The target was a bacterial lipoprotein annotated as periplasmic or secreted, and the binder was an antibody Fv. All structures and binding changes described here were predicted by a computational model, not observed.

Target sequence: MERLRSANGKEVLRKLKKAGFEIVRIKGSAHYLRHPQTKRFTSVHIHGNKDIPVSLLHKIIVHQAGLKIKDFNEL

Starting Fv: VH: QVQLQQSGPELVRPGVSVKISCKGSGYSTNFGRIHWVKQSHAKSLEWIGVFFPYEGNANYNQKFKGRATMTVDKSSSTAYMELARLTSEDSAIYYCARKDDVDDDDVKRYYWGQGTSVTVSS VL: DIVLTQSPASLAVSLGQRATISCRASESLIARGIIFLNWFQQKPGQPPKLLISAFNNLVSGVPARFIGSGSGTDFSLNIHPVEEDDTAMYFCQQILDIPRTFGGGTKLEIK

This is the structural model for those sequences.
């Protein structure tokens, strides 16, 4: 079973943009994104270079963004 | 100094195609998504579509699907939009626009090309 | 397609006064408390320039006298005080749905 590769907030943001998401709001460190075709929302907090805890990363990528783990890792 | 430089004016006959280029310079060579916009002489703006360089796909406005083709040459940092089967209604200024794809949105803007005038005359 | 109707088509405003430009959408531009409307300025002979992103987020370098307001389907761009450099066409744009669409534009002149 493929596992999510570790990533910090900036890396996740870059990958989400590559996947077609657009930033629609920034509030403090929180970056909110929406995919204009799927209409899904997700958010990423940018806190330096620290990796996002794996459970939160899974929520951001799989549950909210609706991306497959393999596709996210390959971005 | 970020710049998008578009190809020069086109004067063409009806029924032919035109291919407009949009070359980026003055910052990171990373490719963000590229939008194309038509502005008619009535000043109205129409969104043609967006190209996603990393995915290699595009979302077209249905009005232009089948006639417009957007591509990117990453080695030259140049985006292209080709519009086929031109009529007088296609006479307009065509703009490319892209966002610098550096990770910090607070310091980035959309950058627009200077526009390419296309005149279709019989 | 979401239709944006701007009014007025043109207006002339005295230096230092307030200009108000209206944009009405054919359907709500709100999703999850976010308003999916941009404002652009286009000076004569130049490409459009983004002024306000997603309702009232000023783009870097844009003066604070440009203020977006409204909700649901009714939006406005307020410019106060109006300065000589503000002579331009102004367009609203919705980014909620594909295709992205623009309002018809409003010409602002300083008299």
């Amino acid at each position: 079973m493929e596992r999510l590769r570790s990533a910090n907030g900036k890396e996740v943001l870059r990958k989400l943009k590559k996947a077609g998401f657009e930033i629609v709001r920034i509030k403090g460190s929180a970056h909110y994104l929406r995919h204009p075709q799927t209409k899904r929302f997700t958010s990423v907090h940018i806190h330096g270079n620290k990796d996002i805890p794996v459970s939160l990363l899974h929520k951001i990528i799989v549950h909210q963004a609706g991306l497959k783990i393999k596709d996210f890792n390959e971005l | 100094q970020v710049q998008l430089q578009q190809s020069g004016p086109e004067l063409v006959r009806p029924g032919v195609s035109v291919k407009i280029s949009c070359k980026g310079s003055g910052y990171s060579t990373n490719f963000g998504r590229i939008h194309w916009v038509k502005q008619s002489h009535a000043k109205s703006l129409e969104w043609i579509g967006v190209f996603f360089p990393y995915e290699g796909n595009a979302n077209y406005n249905q009005k232009f699907k089948g006639r417009a083709t957007m591509t990117v040459d990453k080695s030259s940092s140049t985006a292209y939009m080709e519009l086929a089967r031109l009529t007088s209604e296609d006479s307009a200024i065509y703009y490319c626009a892209r966002k610098d794809d550096v990770d910090d949105d607070d310091v980035k803007r959309y950058y627009w090309g200077q526009g390419t005038s296309v005149t279709v005359s019989s | 397609d979401i239709v944006l109707t701007q009014s007025p088509a043109s207006l002339a405003v005295s230096l230092g006064q307030r200009a108000t430009i209206s944009c009405r959408a054919s359907e709500s531009l709100i999703a999850r408390g976010i308003i999916f409307l941009n404002w652009f300025q286009q000076k004569p002979g130049q490409p459009p320039k983004l002024l306000i992103s997603a309702f009232n987020n000023l783009v870097s370098g844009v003066p604070a006298r440009f203020i977006g307001s409204g909700s649901g389907t009714d939006f406005s761009l307020n410019i106060h005080p109006v300065e000589e450099d503000d002579t331009a066409m102004y367009f609203c744009q919705q980014i909620l749905d594909i295709p992205r669409t623009f309002g018809g534009g409003t010409k602002l002149e300083i008299k």

The site spanned a lysine-rich helix (K17, K18, A19), a turn (G20, F21), a strand (E22 to R25) and a neighbouring patch (R34, P36, Q37, K39, F41). Binder residues are labelled heavy or light and numbered sequentially along each chain, not by an antibody scheme. Unlabelled residues belong to the target.

## Mutant 1

The changes were heavy E55→R + heavy D101→S + light I34→G. Heavy E55 had grazed K18 and A19, heavy D101 had grazed K17, and light I34 had packed against V24 and R25. The mutant was predicted to preserve affinity, so the starting design remained the running best. The pose shifted, heavy R55 only brushed K18, and the other new residues made no lasting contact. The light I34 packing appeared dispensable in this combination.

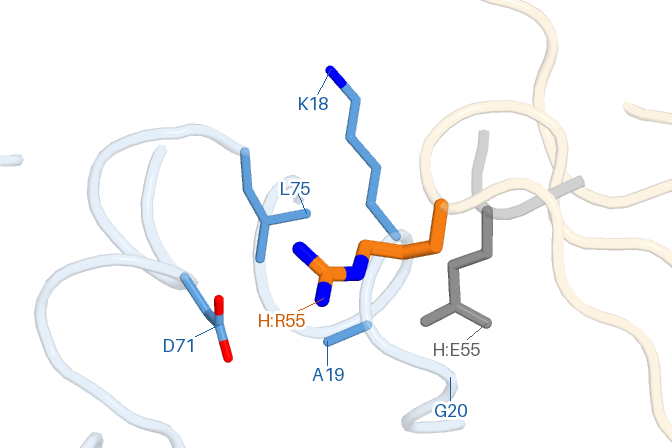
Heavy E55→R near K18 and A19, with the old side chain gray, the new one orange and target residues blue. Here and below, any dashes link polar atoms that lie close in one sampled model; the text goes by what most predictions agree on, which may be fewer bonds.

## Mutant 2

In heavy Y54→W + light A31→D + light F36→Y, the original residues had rested on K18, on F41, and on V24 and R34, respectively. Predicted affinity turned out about the same, and the changes were not kept. Heavy W54 reached L75 as well as K18, and light Y36 retained the phenylalanine's partners. Light D31 traded F41 packing for a salt bridge with R34, so gains and losses may have cancelled.

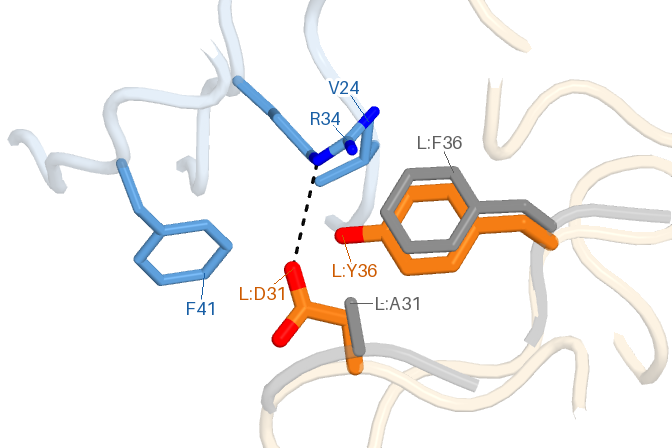
Light F36→Y and light A31→D with V24, R34 and F41.

## Mutant 3

Heavy Y54→F + light R32→G + light F36→Y altered residues that had packed on K18, on F41, and on V24 and R34, respectively. Modelled binding went down, and no reliable pose emerged. Light Y36 had been tolerated in mutant 2, which cast suspicion on the other changes: glycine removed the side chain lying against F41, and phenylalanine removed a hydroxyl.

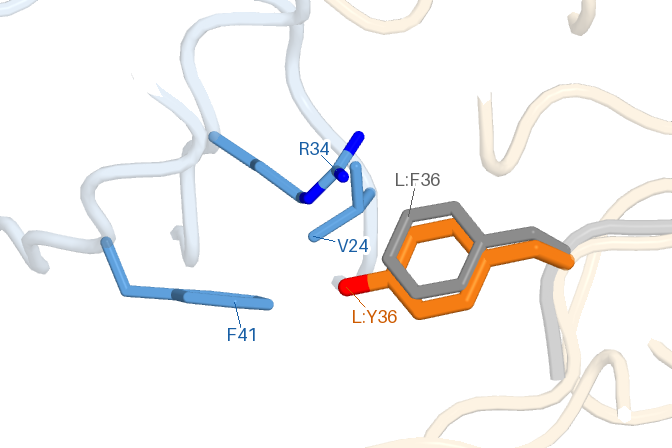
Light F36→Y, laid onto the earlier design's pose, with V24, R34 and F41.

## Mutant 4

Light R32→V + light L96→E + light D97→E replaced a contact with F41, a residue whose backbone hydrogen-bonded to R34, and a salt-bridge partner of K39. The binder ended up binding worse in the prediction. It could not be placed with confidence, so the cause was unresolved, but acidic side chains beside this basic patch were evidently not sufficient.

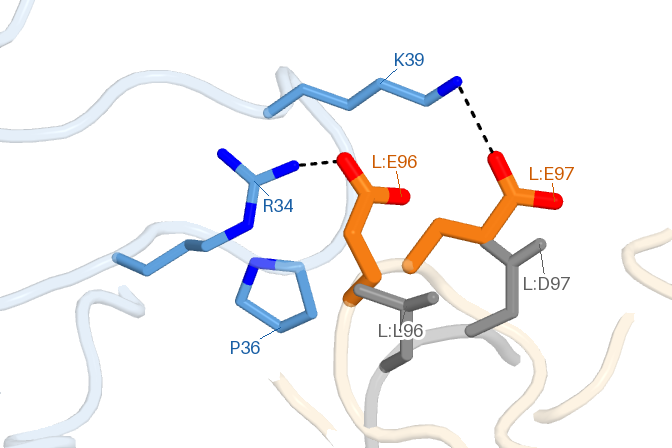
Light L96→E and light D97→E with R34, P36 and K39.

## Mutant 5

Light A31→E changed a small CDR-L1 residue that had packed on F41. Relative to the running best, it was predicted to bind better, and it was carried forward. Light E31 formed a salt bridge with R34 while still touching F41. The extra methylene of glutamate probably allowed both, whereas the aspartate of mutant 2 had made only the salt bridge.

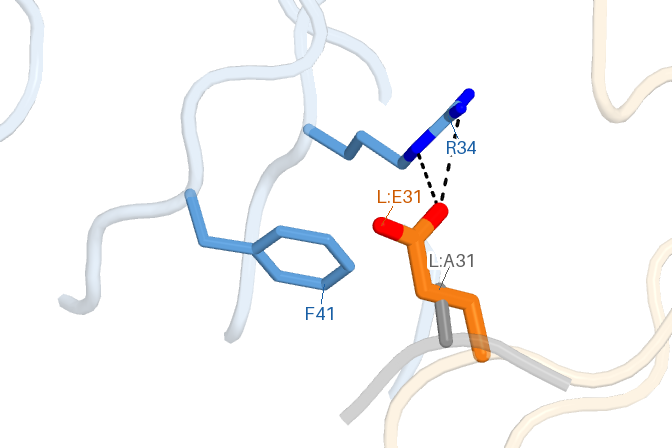
Light A31→E with R34 and F41.

## Mutant 6

The changes were heavy Y54→H + light E31→L + light G33→E. Heavy Y54 had packed on K18, light E31 had engaged R34 and F41, and the light G33 backbone had hydrogen-bonded to R25. The mutant was classed as lowering predicted affinity and gave no dependable pose. Leucine could not keep the R34 salt bridge, a plausible cost, although the other changes may also have contributed.

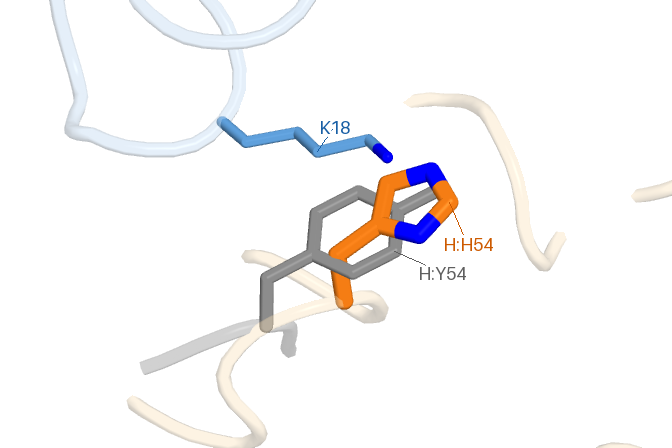
Heavy Y54→H beside K18.

## Mutant 7

Heavy D101→Y + light G33→W put large rings in place of a marginal K17 contact and the glycine bonded to R25. Computed affinity came out lower. Heavy Y101 packed on K17, but light W33 barely reached R25 and lacked the backbone hydrogen bond. Heavy R33 also lost its bond to the K17 backbone. New packing elsewhere, on E22 and F41, apparently did not repay these losses.

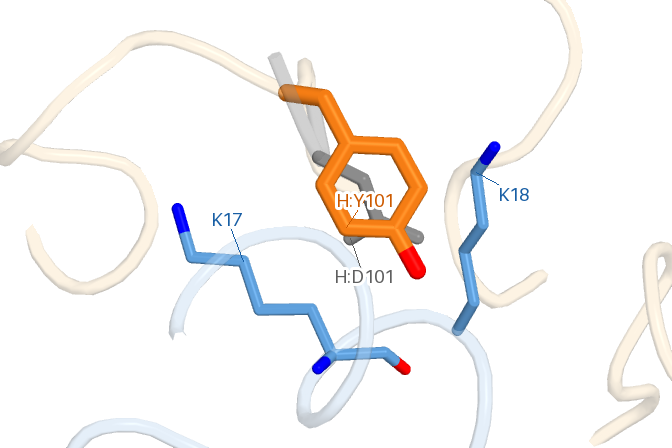
Heavy D101→Y with K17 and K18.

## Mutant 8

Light E31→Q + light D97→Q neutralized the salt-bridge partners of R34 and K39. Predicted binding fell sharply, and no trustworthy pose was found. Glutamine is close to glutamate in shape and can still hydrogen-bond, so the result suggested that negative charge mattered at one or both positions.

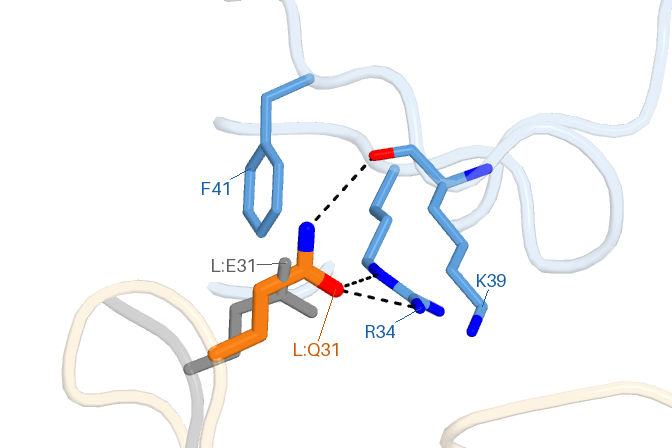
Light E31→Q with R34, K39 and F41.

## Mutant 9

In heavy D106→T + light F36→M, the aspartate had made no persistent target contact, while the phenylalanine had packed on V24 and R34. The binder ended up with far worse predicted binding and no well-defined pose. A flexible methionine may have been a poor substitute for a flat ring against valine and arginine, though an effect of heavy T106 on CDR-H3 was not excluded.

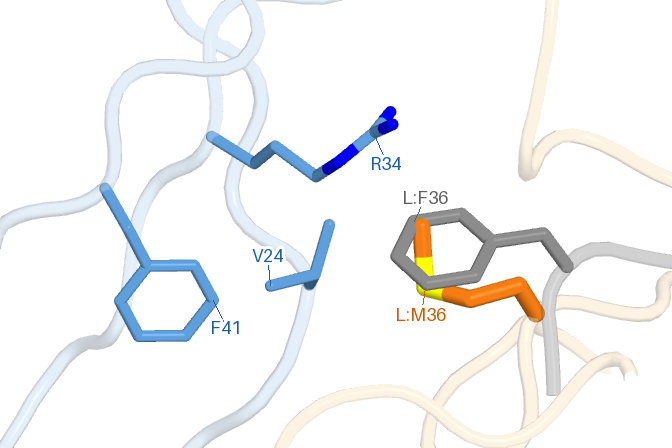
Light F36→M with V24, R34 and F41.

## Mutant 10

Light L96→Y + light D97→W changed the CDR-L3 residues that had bonded to R34 through the backbone and to K39 by a salt bridge. The mutant was expected to bind worse than the running best. Light Y96 kept the backbone bond and packed on R34 and K39, while light W97 lay against P36, Q37 and K39. Heavy E55 gained contact with K18, but heavy R33 and heavy F52 stopped packing on G20. The added aromatic surface seemingly did not offset that loss and the missing salt bridge.

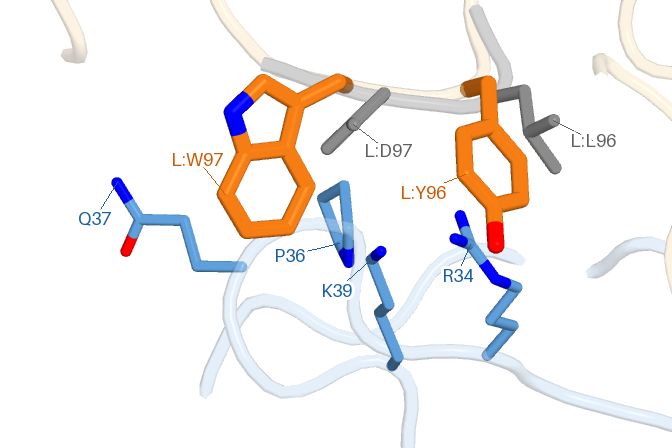
Light L96→Y and light D97→W with R34, P36, Q37 and K39.

## Mutant 11

The changes were heavy Y54→F + heavy D103→S + light F36→V. Heavy Y54 had packed on K18, heavy D103 had skimmed K10 and K17, and light F36 had covered V24 and R34. The mutant was predicted to lower affinity greatly, and its pose was uncertain. As in mutant 9, removal of the light F36 ring accompanied a large drop, although it was again not isolated.

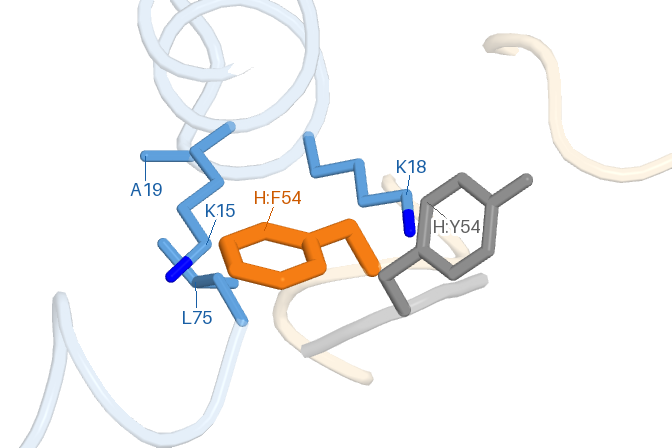
Heavy Y54→F, laid onto the earlier design's pose, with K15, K18, A19 and L75.

## Mutant 12

Heavy R33→Q + light I34→T replaced an arginine that had bonded to the K17, G20 and F21 backbones and paired with E22, and an isoleucine lying on V24 and R25. Modelled affinity was essentially unchanged, and neither change was kept. In a shifted pose, heavy Q33 bonded to the G20 backbone and packed on G20 and P36, while light T34 kept V24. Heavy Y54 left K18, and light E31 left F41. The contacts did not explain why so many losses were tolerated.

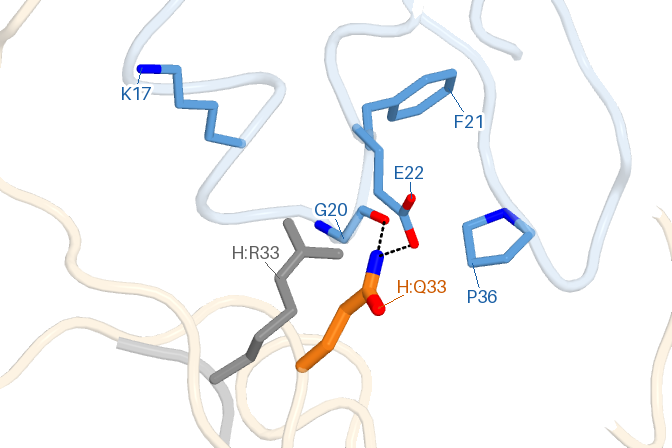
Heavy R33→Q with K17, G20, F21, E22 and P36.

## Mutant 13

Heavy E55→F changed a CDR-H2 residue that packed on A19 in the running best. Predicted binding stayed level, so the change was not adopted. The ring touched both A19 and L75, a chemically suitable pairing that apparently added little in this pose.

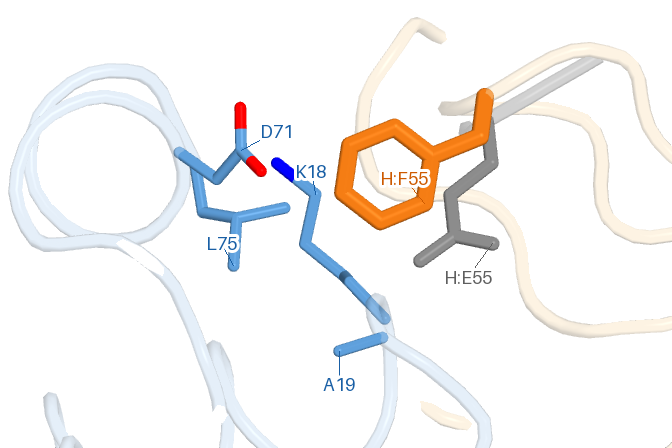
Heavy E55→F with K18, A19, D71 and L75.

## Mutant 14

Heavy R33→Q + heavy K99→Y + heavy K108→N replaced the arginine spanning the K17 to E22 segment and two CDR-H3 lysines without stable target contacts. The binder ended up binding far better in the model and became the running best.

The pose shifted. Heavy Y99 packed on K17 and E22, and both it and heavy N108 hydrogen-bonded to the I23 backbone. Heavy Q33 bonded to the G20 backbone and packed on E22. Heavy F52 gained H35, P36 and Q37, while heavy Y54 left K18 and light I98 left P36. Satisfying the exposed strand backbone and shedding positive charge near a basic surface probably both helped, but no single change could be credited.

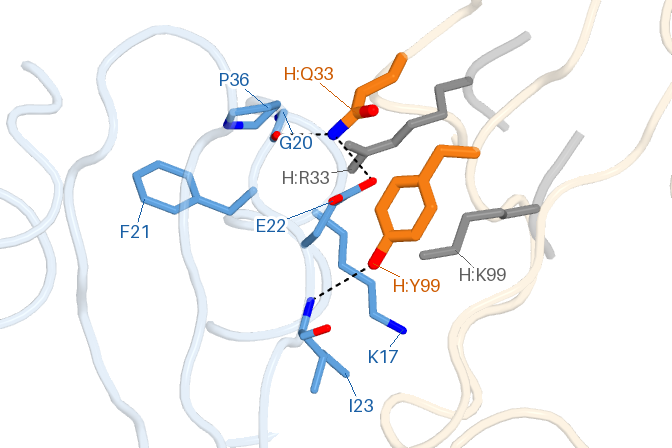
Heavy R33→Q and heavy K99→Y with K17, G20, E22 and I23.

## Mutant 15

Light L96→D changed the residue whose backbone bonded to R34. Relative to the running best, predicted binding was worse. Light D96 kept that bond and added a salt bridge with R34, but heavy Y99 lost its bond to I23. Another acid may have offered little where light E31 already served R34, and may have disturbed the fit elsewhere.

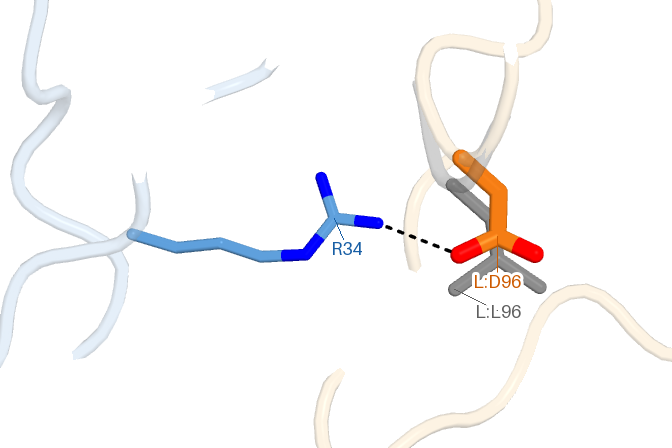
Light L96→D beside R34.

## Mutant 16

In heavy E55→F + heavy D101→S, the glutamate had only grazed A19, and the aspartate had lacked a consistent contact. The mutant was predicted to enhance affinity and became the running best. Heavy F55 packed on A19 and L67, and heavy S101 lightly touched R14, K17 and K18. Heavy F31 now packed on K18 and L75, and heavy G32 formed a backbone-to-backbone bond with K18. Each change had appeared in an earlier neutral mutant, so the benefit probably depended on their combination or on the pose reached in mutant 14.

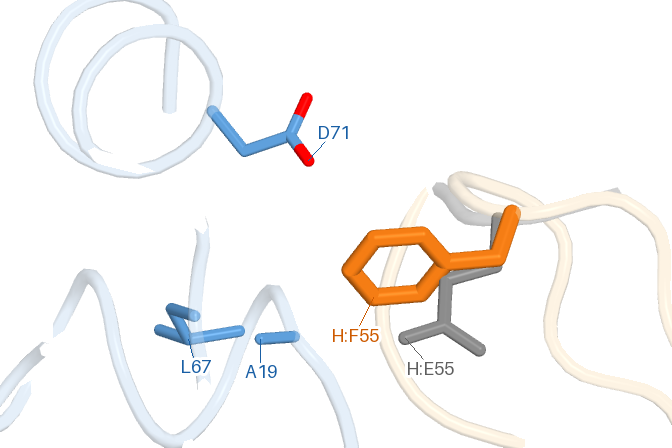
Heavy E55→F with A19, L67 and D71.

## The resulting design

Mutant 16 was the best overall, with a confidently modelled interface and far better predicted binding than the start. It carried light A31→E + heavy R33→Q + heavy E55→F + heavy K99→Y + heavy D101→S + heavy K108→N.

Final Fv: VH: QVQLQQSGPELVRPGVSVKISCKGSGYSTNFGQIHWVKQSHAKSLEWIGVFFPYFGNANYNQKFKGRATMTVDKSSSTAYMELARLTSEDSAIYYCARYDSVDDDDVNRYYWGQGTSVTVSS VL: DIVLTQSPASLAVSLGQRATISCRASESLIERGIIFLNWFQQKPGQPPKLLISAFNNLVSGVPARFIGSGSGTDFSLNIHPVEEDDTAMYFCQQILDIPRTFGGGTKLEIK

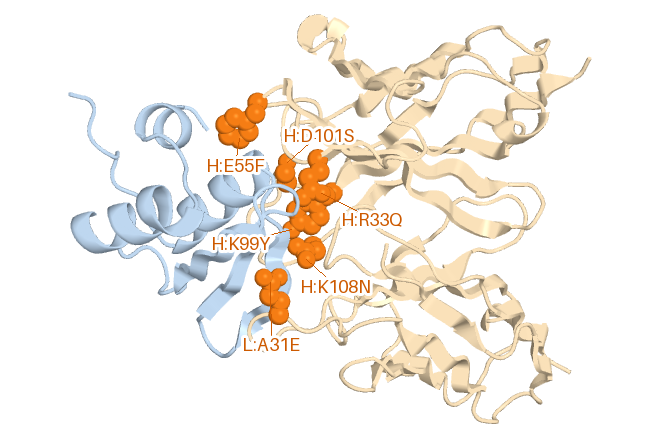
The final complex, with the target pale blue, the binder pale orange and side chains that differ from the start as orange spheres.

On the light chain, the predictions favored acids at light 31 and light 97 to pair with R34 and K39, an aromatic ring at light 36 over V24 and R34, and a retained light R100 opposite E22. On the heavy chain, they favored neutral hydrogen-bonding residues (heavy Q33, heavy Y99 and heavy N108) along the G20 to I23 backbone. Aromatic residues completed the interface: heavy F31 and heavy F55 covered K18, A19, L67 and L75, heavy F52 lay against H35 to Q37, and heavy Y54 bonded to D71 and E74.

The predictions disfavored an aspartate at light 96. They also disfavored mutants that neutralized the light-chain acids, removed the light F36 ring, or replaced light R32 or light G33, although these changes were tested only in combination. Extra packing or an extra salt bridge did not improve predicted binding when it came at the expense of existing polar contacts in an otherwise similar pose.